# An antibody Fv against a PilZ domain-containing protein

The starting design is an antibody Fv that sits with its CDR-H3 loop along a strand of the target, a PilZ domain-containing protein.

Target sequence: MLASRTSATTSNPWAEAAYAVPLRVDRSRAPLYRLANVGHEPLEGLTFSLLGSGVMNTGTPRRLDVGATLEVTIRGEDLARRSVLVVRWFRPTGEEYLWRVSF

Starting design: VH: EVQLVESGGGVVQPGRSLRLSCAASGFKYEEQNGHWVRQAPGKGLEWVAVITAFLDLEYYADSVKGRFTISRDNSKSTLYLQMNNLRAEDTAVYYCARQPLKELEEIELIKRYLDYWGQGTLVTVSS VL: QSVLTQPPSVSAAPGQKVTISCSGSSSLVILFRVSWYQQLPGTAPKLLIYDKSNRPSGIPDRFSGSKSGTSATLGITGLQTGDEADYYCGTLERFQYRFVFGGGTKLTVL

Structure prediction before any mutation:
Amino acid sequence: MLASRTSATTSNPWAEAAYAVPLRVDRSRAPLYRLANVGHEPLEGLTFSLLGSGVMNTGTPRRLDVGATLEVTIRGEDLARRSVLVVRWFRPTGEEYLWRVSF
Amino acid sequence: EVQLVESGGGVVQPGRSLRLSCAASGFKYEEQNGHWVRQAPGKGLEWVAVITAFLDLEYYADSVKGRFTISRDNSKSTLYLQMNNLRAEDTAVYYCARQPLKELEEIELIKRYLDYWGQGTLVTVSS
Amino acid sequence: QSVLTQPPSVSAAPGQKVTISCSGSSSLVILFRVSWYQQLPGTAPKLLIYDKSNRPSGIPDRFSGSKSGTSATLGITGLQTGDEADYYCGTLERFQYRFVFGGGTKLTVL
Repeated sequence: MLASRTSATTSNPWAEAAYAVPLRVDRSRAPLYRLANVGHEPLEGLTFSLLGSGVMNTGTPRRLDVGATLEVTIRGEDLARRSVLVVRWFRPTGEEYLWRVSF
Repeated sequence: EVQLVESGGGVVQPGRSLRLSCAASGFKYEEQNGHWVRQAPGKGLEWVAVITAFLDLEYYADSVKGRFTISRDNSKSTLYLQMNNLRAEDTAVYYCARQPLKELEEIELIKRYLDYWGQGTLVTVSS
Repeated sequence: QSVLTQPPSVSAAPGQKVTISCSGSSSLVILFRVSWYQQLPGTAPKLLIYDKSNRPSGIPDRFSGSKSGTSATLGITGLQTGDEADYYCGTLERFQYRFVFGGGTKLTVL
């Protein structure tokens, strides 16, 4: 991790721990989108929801090991303006996170 | 100060309907998950339903699925439980409870506990 | 059904220590942060312990939470007559929104 990504470790006095999004999205081969686990632990129950317009192939919740990738196909007109991808996962400790990803 | 106040309980005959309300102050339901939990006389706690802050997803206990509907009205900061086709075994004190959700910079963290509870409203289903 | 299991009752004298266990299927308890709720007679439940061992403001430190294997444990030291209540463990089922409670434990202070 480079200095330019040094954390926005929040100074929020209510935060229990700093946690950075452990996923990176590769959009360069649309309509095929690749997500990689760039964190330090596996992600459990990884699922996707497409809000707005467009069509996505769906799958069952998946475990994504460190360094592993997965791909989803999302088709639609003007996805960046009309749609949001919601990525949900659980940490091994059971904590649930939601991430709204723009196209 | 967070406060939850239930209302709408009463005595009803089997097969009838009742709507419970839970007025919230000190937080917004669009920012937190809302739960209903019930307790039959002399019994333990039984989780009933949840509506999530994100996407308004609804989940129900098997014992009430298809008969009960959870909803919320964000303009009134109020959580609802519509109970249809009531049965004697639905007799209980009904509590609303809050499951906190914390927004971090890019993500939302869902906490795994119910931090505030109302004082409850009694529903009695009898002939 | 996959339910959190608690002893139905425990008792001890004032000033003593008591523990209350909460166990379930291994995957339900091992990775979850169990919470504990106190229900005094005639009142609503109140959060007592969250995320396994944390106390909300206003809860005295004689209440403690811990985990041993697949069981969660609530410890109460220096028992007072005002601690007489029902105690419930609870958690979300792993990777789901569905909340579950143990059957409850009645604490009697003799």

Numbering runs sequentially along each chain, without an antibody numbering scheme. H: and L: mark the heavy and light chains, and target residues have no prefix. All structures and binding changes here are computed predictions, not observations.

In CDR-H3, H:E108 and H:I110 pair backbone to backbone with L98 and E96, while H:I107 and H:L109 rest on Y97. Salt bridges join H:E108 to R100 and L:R33 to E95. On the flanks, H:F54 touches L98 and L:F95 lies against F90. Each mutant is built from and compared with the reference, the best design so far.

## H:K111S and H:R112H

This pair is predicted to be strongly deleterious. In CDR-H3, H:K111 has no lasting target contact, but H:R112 hydrogen bonds to the G94 backbone, which a shorter histidine may not reach. The mutant cannot be placed reliably, and the two effects cannot be separated.

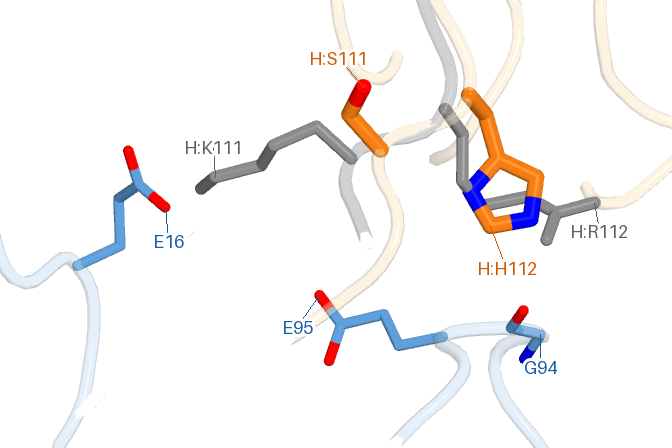
H:R112H and H:K111S overlaid on the reference pose near E16, G94 and E95, with old side chains gray, new ones orange and target residues blue. Throughout, dashed lines are the polar contacts of just the one model drawn; the discussion ignores those that don't recur across predictions.

## H:K102L, H:E106Y, H:L109F and H:K111H

The calculation heavily disfavors these CDR-H3 mutations. In the reference, H:K102 lies against W14 and hydrogen bonds to its backbone, H:E106 grazes L98 and W99, and H:L109 sits on E95 and Y97. The new aromatic rings may crowd the loop, but the mutant's pose is too uncertain to tell.

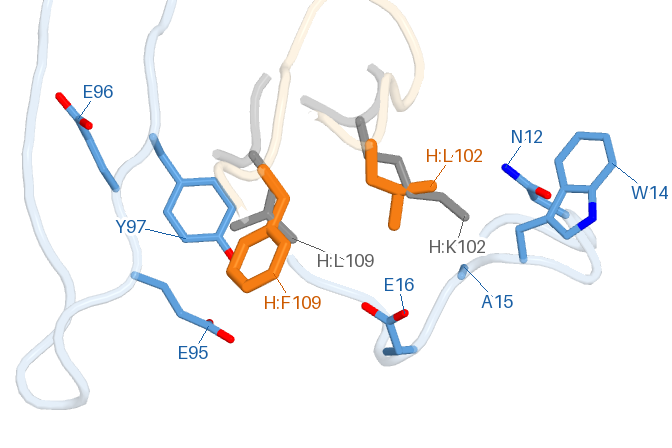
H:L109F and H:K102L overlaid on the reference pose, near W14, E95 and Y97.

## H:L104R, H:L109F, H:K111H and L:F32Y

This set is expected to hurt badly. Only H:L109 has substantial contacts to lose, since L:F32 in CDR-L1 just brushes T93 and the others have no stable partner. No dependable pose emerges. H:L109F and H:K111H recur from the previous mutant, so both are suspects, though neither is tested alone.

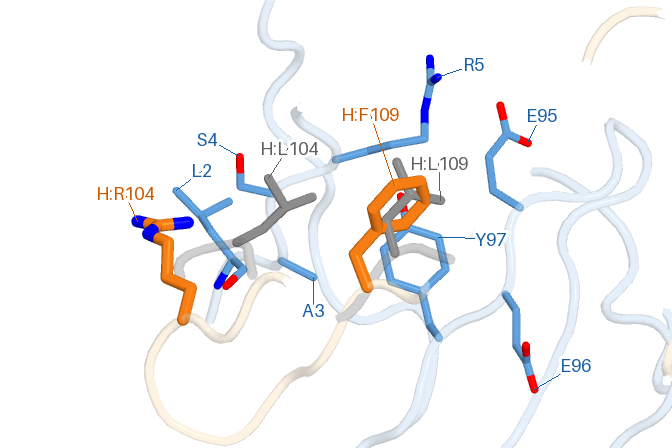
H:L109F and H:L104R, shown with target residues including R5, E95 and Y97.

## H:E106L and L:Q96V

Together these are predicted to destabilize the complex severely. Both swap a polar side chain for a hydrophobic one at the margin, where H:E106 skims L98 and W99, and L:Q96 of CDR-L3 skims F90. Such faint contacts do not explain why the mutant lacks a well-defined pose.

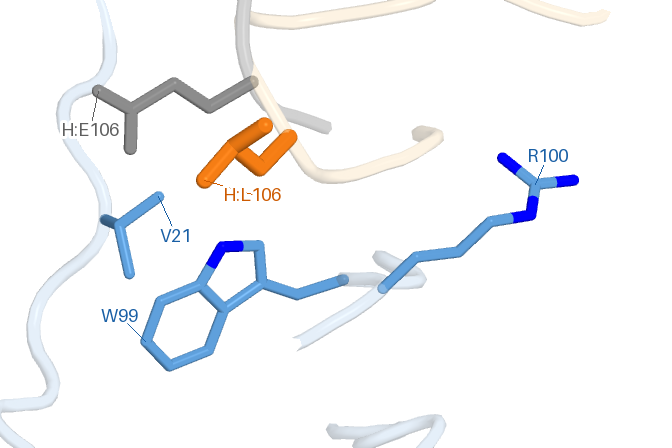
H:E106L overlaid on the reference pose, beside V21, W99 and R100.

## L:F95L

Leucine here is predicted to be very harmful. The original CDR-L3 phenylalanine packs against E44, F90 and G94, and without it the placement of the Fv becomes uncertain. Leucine is still hydrophobic, so this patch probably needs the breadth and flatness of a ring.

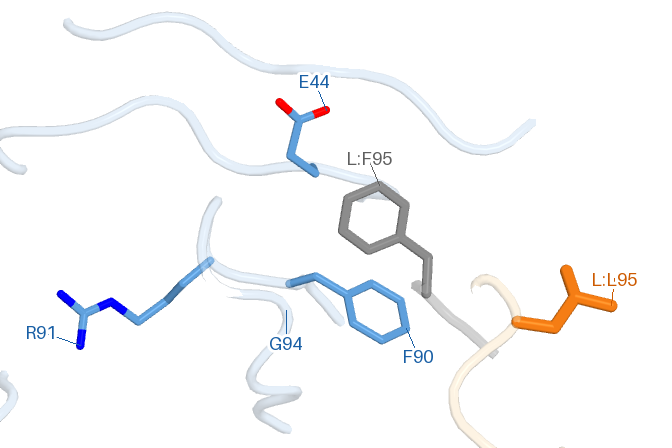
L:F95L overlaid on the reference pose, among E44, F90, R91 and G94.

## L:F95S

Serine at the same position is also strongly disfavored by the calculation. Small and polar, it offers almost no surface to cover F90, and again no reliable pose results. This supports the idea that the ring anchors the light chain.

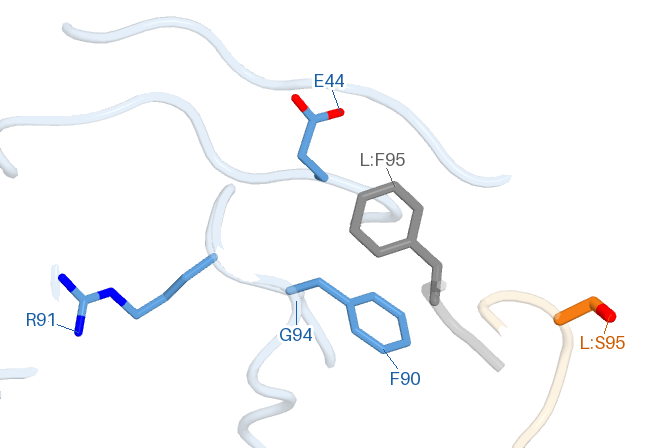
L:F95S overlaid on the reference pose, near E44, F90 and G94.

## H:T52R

This mutation is predicted to be neutral. The CDR-H2 threonine has no consistent contact, whereas arginine reaches E96 to form a salt bridge. It also approaches the positive R88, and the pose shifts, with L:Y97 losing its hydrogen bond to E96. Gains and costs appear to cancel, and the reference is unchanged.

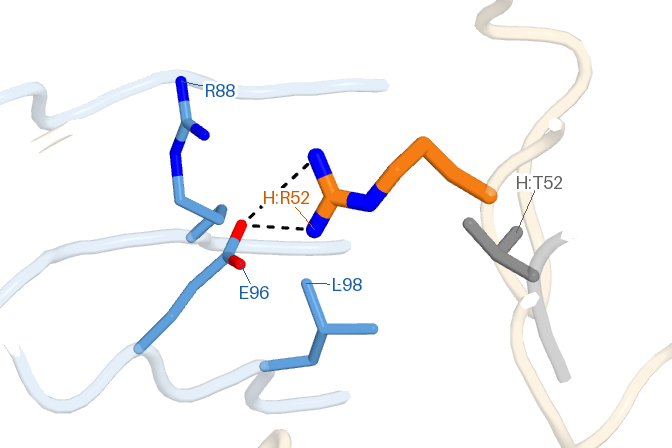
H:T52R with R88, E96 and L98.

## H:F54H and L:F95Q

These mutations are expected to hurt. They put polar side chains in place of the phenylalanines covering L98, from CDR-H2, and F90, from CDR-L3. The mutant's position is unresolved. The earlier L:F95 mutants suggest that losing that ring could suffice, leaving the effect of H:F54H unknown.

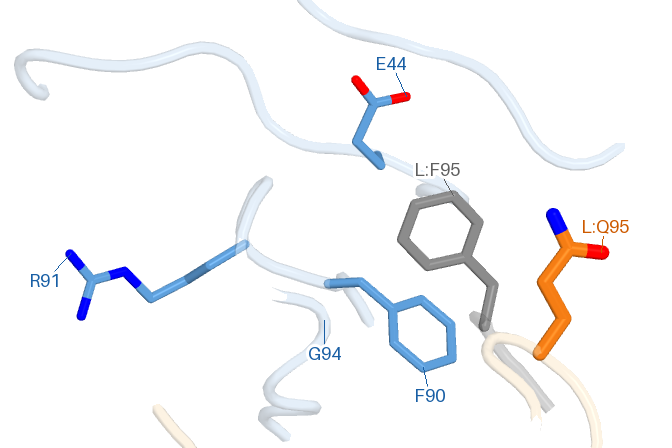
L:F95Q overlaid on the reference pose, beside E44, F90 and G94.

## H:T52R and H:K102M

The calculation favors this pair, which becomes the reference. H:R52 again bridges to E96 near R88. Methionine gives up the lysine's contacts with W14 and settles against E16. Elsewhere, H:I110 gains packing on Y97 and L:R33 on W14, while L:Y97 leaves E96.

Since H:T52R alone is predicted to be neutral, the gain seems to come from H:K102M, at least alongside that arginine. A flexible, uncharged side chain may fit more easily against this target loop.

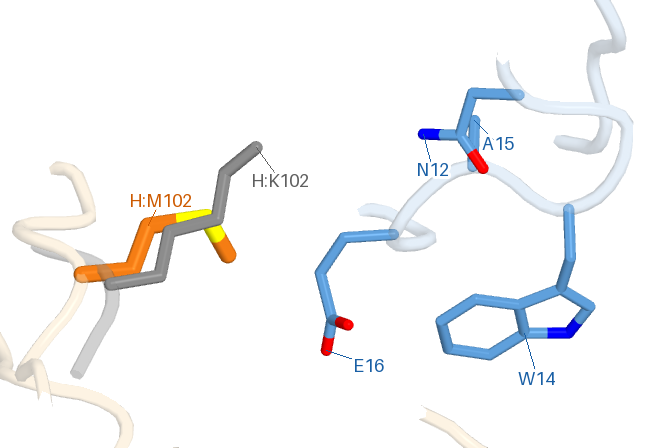
H:K102M with N12, W14, A15 and E16.

## L:R55P and L:F95V

This combination is predicted to be deleterious. Position L:55 in CDR-L2 has no regular target contact with either residue, but L:V95 loses the ring's packing on E44, F90 and G94. The pose shifts, bringing L:F32 onto G94 while separating H:I110 from Y97 and breaking the L:R33 salt bridge to E95. Valine is probably too small, although proline may also contribute.

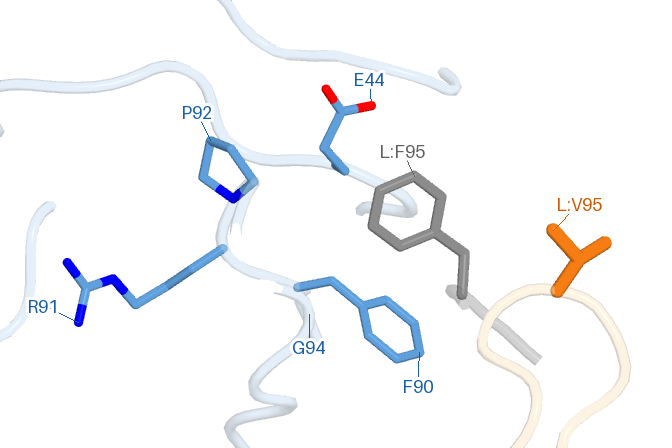
L:F95V near E44, F90, P92 and G94.

## H:L55Y, H:L104R, H:L109D and L:R33Q

A large destabilization of the complex is predicted for this mutant. In the reference, H:L55 touches V86, H:L104 grazes Y97, H:L109 lies on E16, E95 and Y97, and L:R33 meets W14 and E95. Placing aspartate near glutamates while removing the salt bridge to E95 could be electrostatically costly. With no trustworthy pose, that remains conjecture.

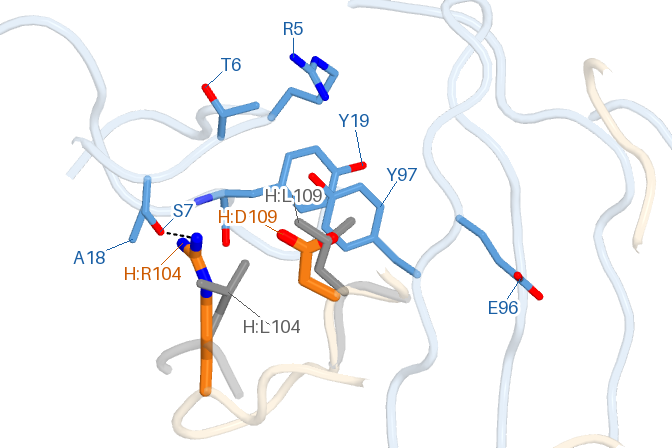
H:L104R and H:L109D, shown with target residues including R5, Y19, E96 and Y97.

## H:L109R

On its own, this mutation is expected to hurt greatly. Arginine keeps the leucine's contact with Y97 but loses E16 and E95, forming no salt bridge to either. As the pose shifts, H:L55 leaves V86, H:F54 trades R100 for L51, and H:M102 meets R100, whose bridge to H:E108 breaks. In this background, the long, charged side chain seems to fit only by displacing the Fv.

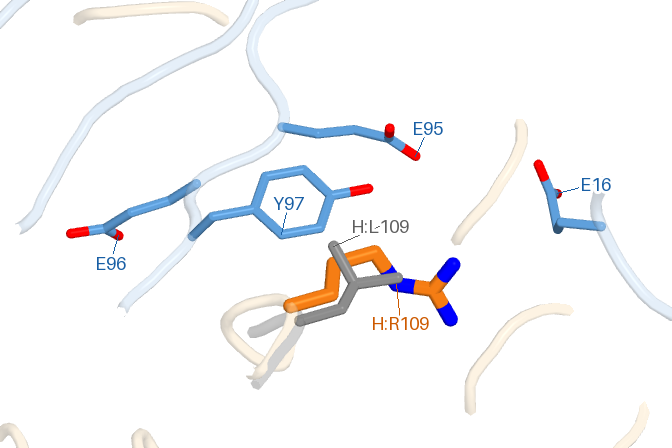
H:L109R with E16, E95, E96 and Y97.

## H:R52E and H:R112Q

These mutations are predicted to be harmful. Reversing the charge at H:52 creates a salt bridge with R88 but puts a carboxylate beside E96, while H:Q112 preserves the hydrogen bond to the G94 backbone. The pose moves, with L:Y97 returning to E96 and L:R33 leaving W14. Both mutations remove positive charge near an acidic stretch, which may explain the result.

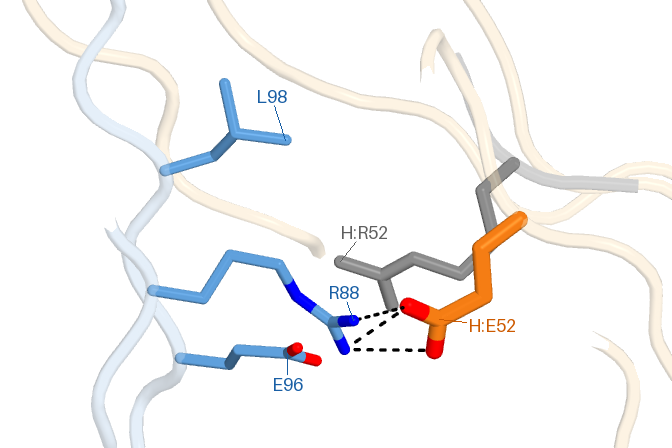
H:R52E with R88, E96 and L98.

## H:E108Y

Tyrosine here is predicted to stabilize the complex substantially, and the mutant becomes the reference. The backbone pairing with L98 survives, while the salt bridge to R100 gives way to packing against that arginine. L:F32 gains contact with G94, and L:R33 loses both W14 and E95. A broad ring covering this part of the strand may be worth more than a charge pair competing with water.

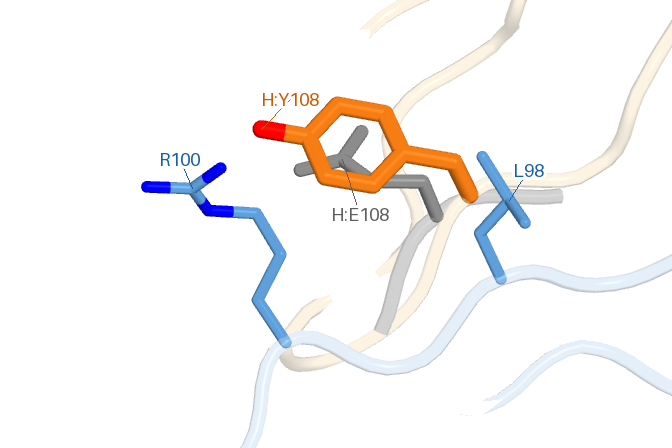
H:E108Y beside L98 and R100.

## H:I110V and H:K111R

These conservative mutations are predicted to be harmless but no help, so neither is kept. Valine retains the backbone pairing and packing with E96 but no longer reaches Y97 or L98. H:R111, like the lysine, finds no steady partner, and H:E106 gains a hydrogen bond to W99. The backbone pairing may matter more here than side-chain reach.

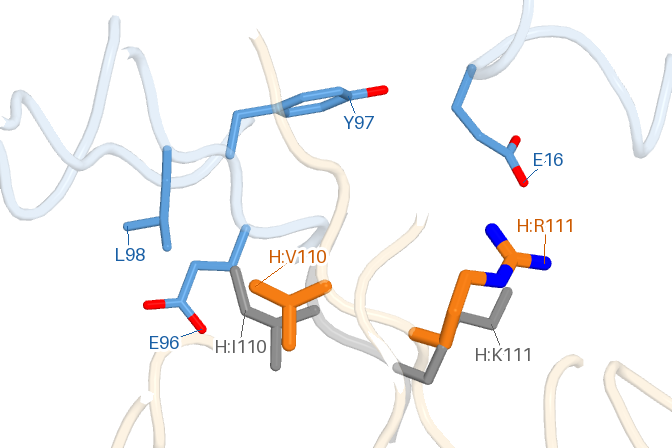
H:I110V and H:K111R with E16, E96, Y97 and L98.

## H:P100F, H:I107V, H:L109R and L:R33F

This set is predicted to be beneficial and becomes the reference. Position H:100 in CDR-H3 stays clear of the target. H:V107 holds Y97 and W99 but lets go of Y19. H:R109 leaves E95 and adds a hydrogen bond to its packing on Y97, while L:F33 covers G94 and E95, where the arginine had lost contact. H:R112 exchanges its hydrogen bond to G94 for a salt bridge with E96. H:Y108 no longer packs on R100, nor H:I110 on Y97.

H:L109R alone is strongly disfavored in the earlier reference, so its effect may depend on its neighbors. Perhaps L:F33 makes up for the lost cover on E95, or the other mutations offset a continuing cost. No single mutation can be credited.

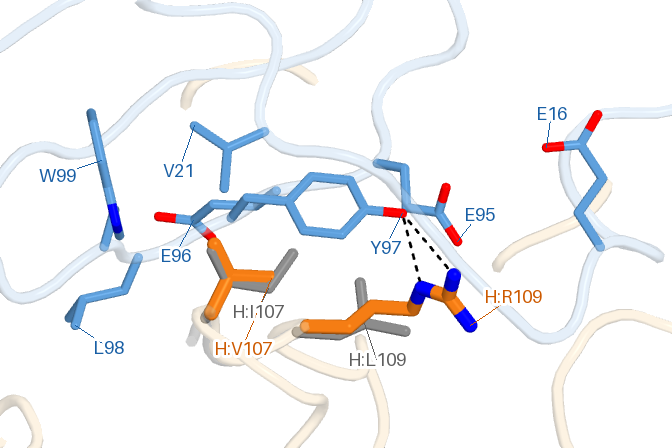
H:I107V and H:L109R with target residues including E95, Y97 and W99.

## The final design

The last mutant is the best overall. It carries H:T52R, H:P100F, H:K102M, H:I107V, H:E108Y, H:L109R and L:R33F, has a confidently modelled interface, and is strongly favored by the calculation over the start.

Final design: VH: EVQLVESGGGVVQPGRSLRLSCAASGFKYEEQNGHWVRQAPGKGLEWVAVIRAFLDLEYYADSVKGRFTISRDNSKSTLYLQMNNLRAEDTAVYYCARQFLMELEEVYRIKRYLDYWGQGTLVTVSS VL: QSVLTQPPSVSAAPGQKVTISCSGSSSLVILFFVSWYQQLPGTAPKLLIYDKSNRPSGIPDRFSGSKSGTSATLGITGLQTGDEADYYCGTLERFQYRFVFGGGTKLTVL

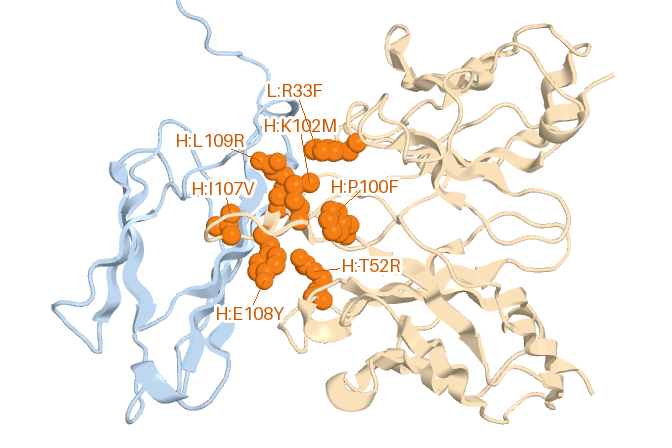
The final complex, with the target pale blue, the binder pale orange and side chains that differ from the start as orange spheres.

## What this target wants from a binder

The predictions favor a CDR-H3 that follows the strand from G94 to R100, pairing backbones at H:108 with L98 and at H:110 with E96. Tyrosine is preferred to glutamate at H:108, the clearest single gain, and it finishes against L98. Branched hydrophobic residues suit H:107 and H:110, and methionine is favored over lysine at H:102 when H:R52 is present.

On the flanks, the predictions favor keeping phenylalanine at L:95 over F90. The final design also covers G94 and E95 with L:F33, L98 and R100 with H:F54, and S49, L51 and V86 with H:L55, though these contributions are not isolated. Arginines at H:52 and H:112 complement E96, but a new salt bridge alone promises no gain.

The changes to avoid are smaller or polar residues at L:95, removing positive charge from H:52 and H:112 together, and replacing both H:K111 and H:R112 with shorter side chains. Position H:109 needs care: leucine or arginine can lie on Y97, but arginine appears in a favored design only with accompanying mutations, and every mutant with phenylalanine or aspartate there is strongly disfavored.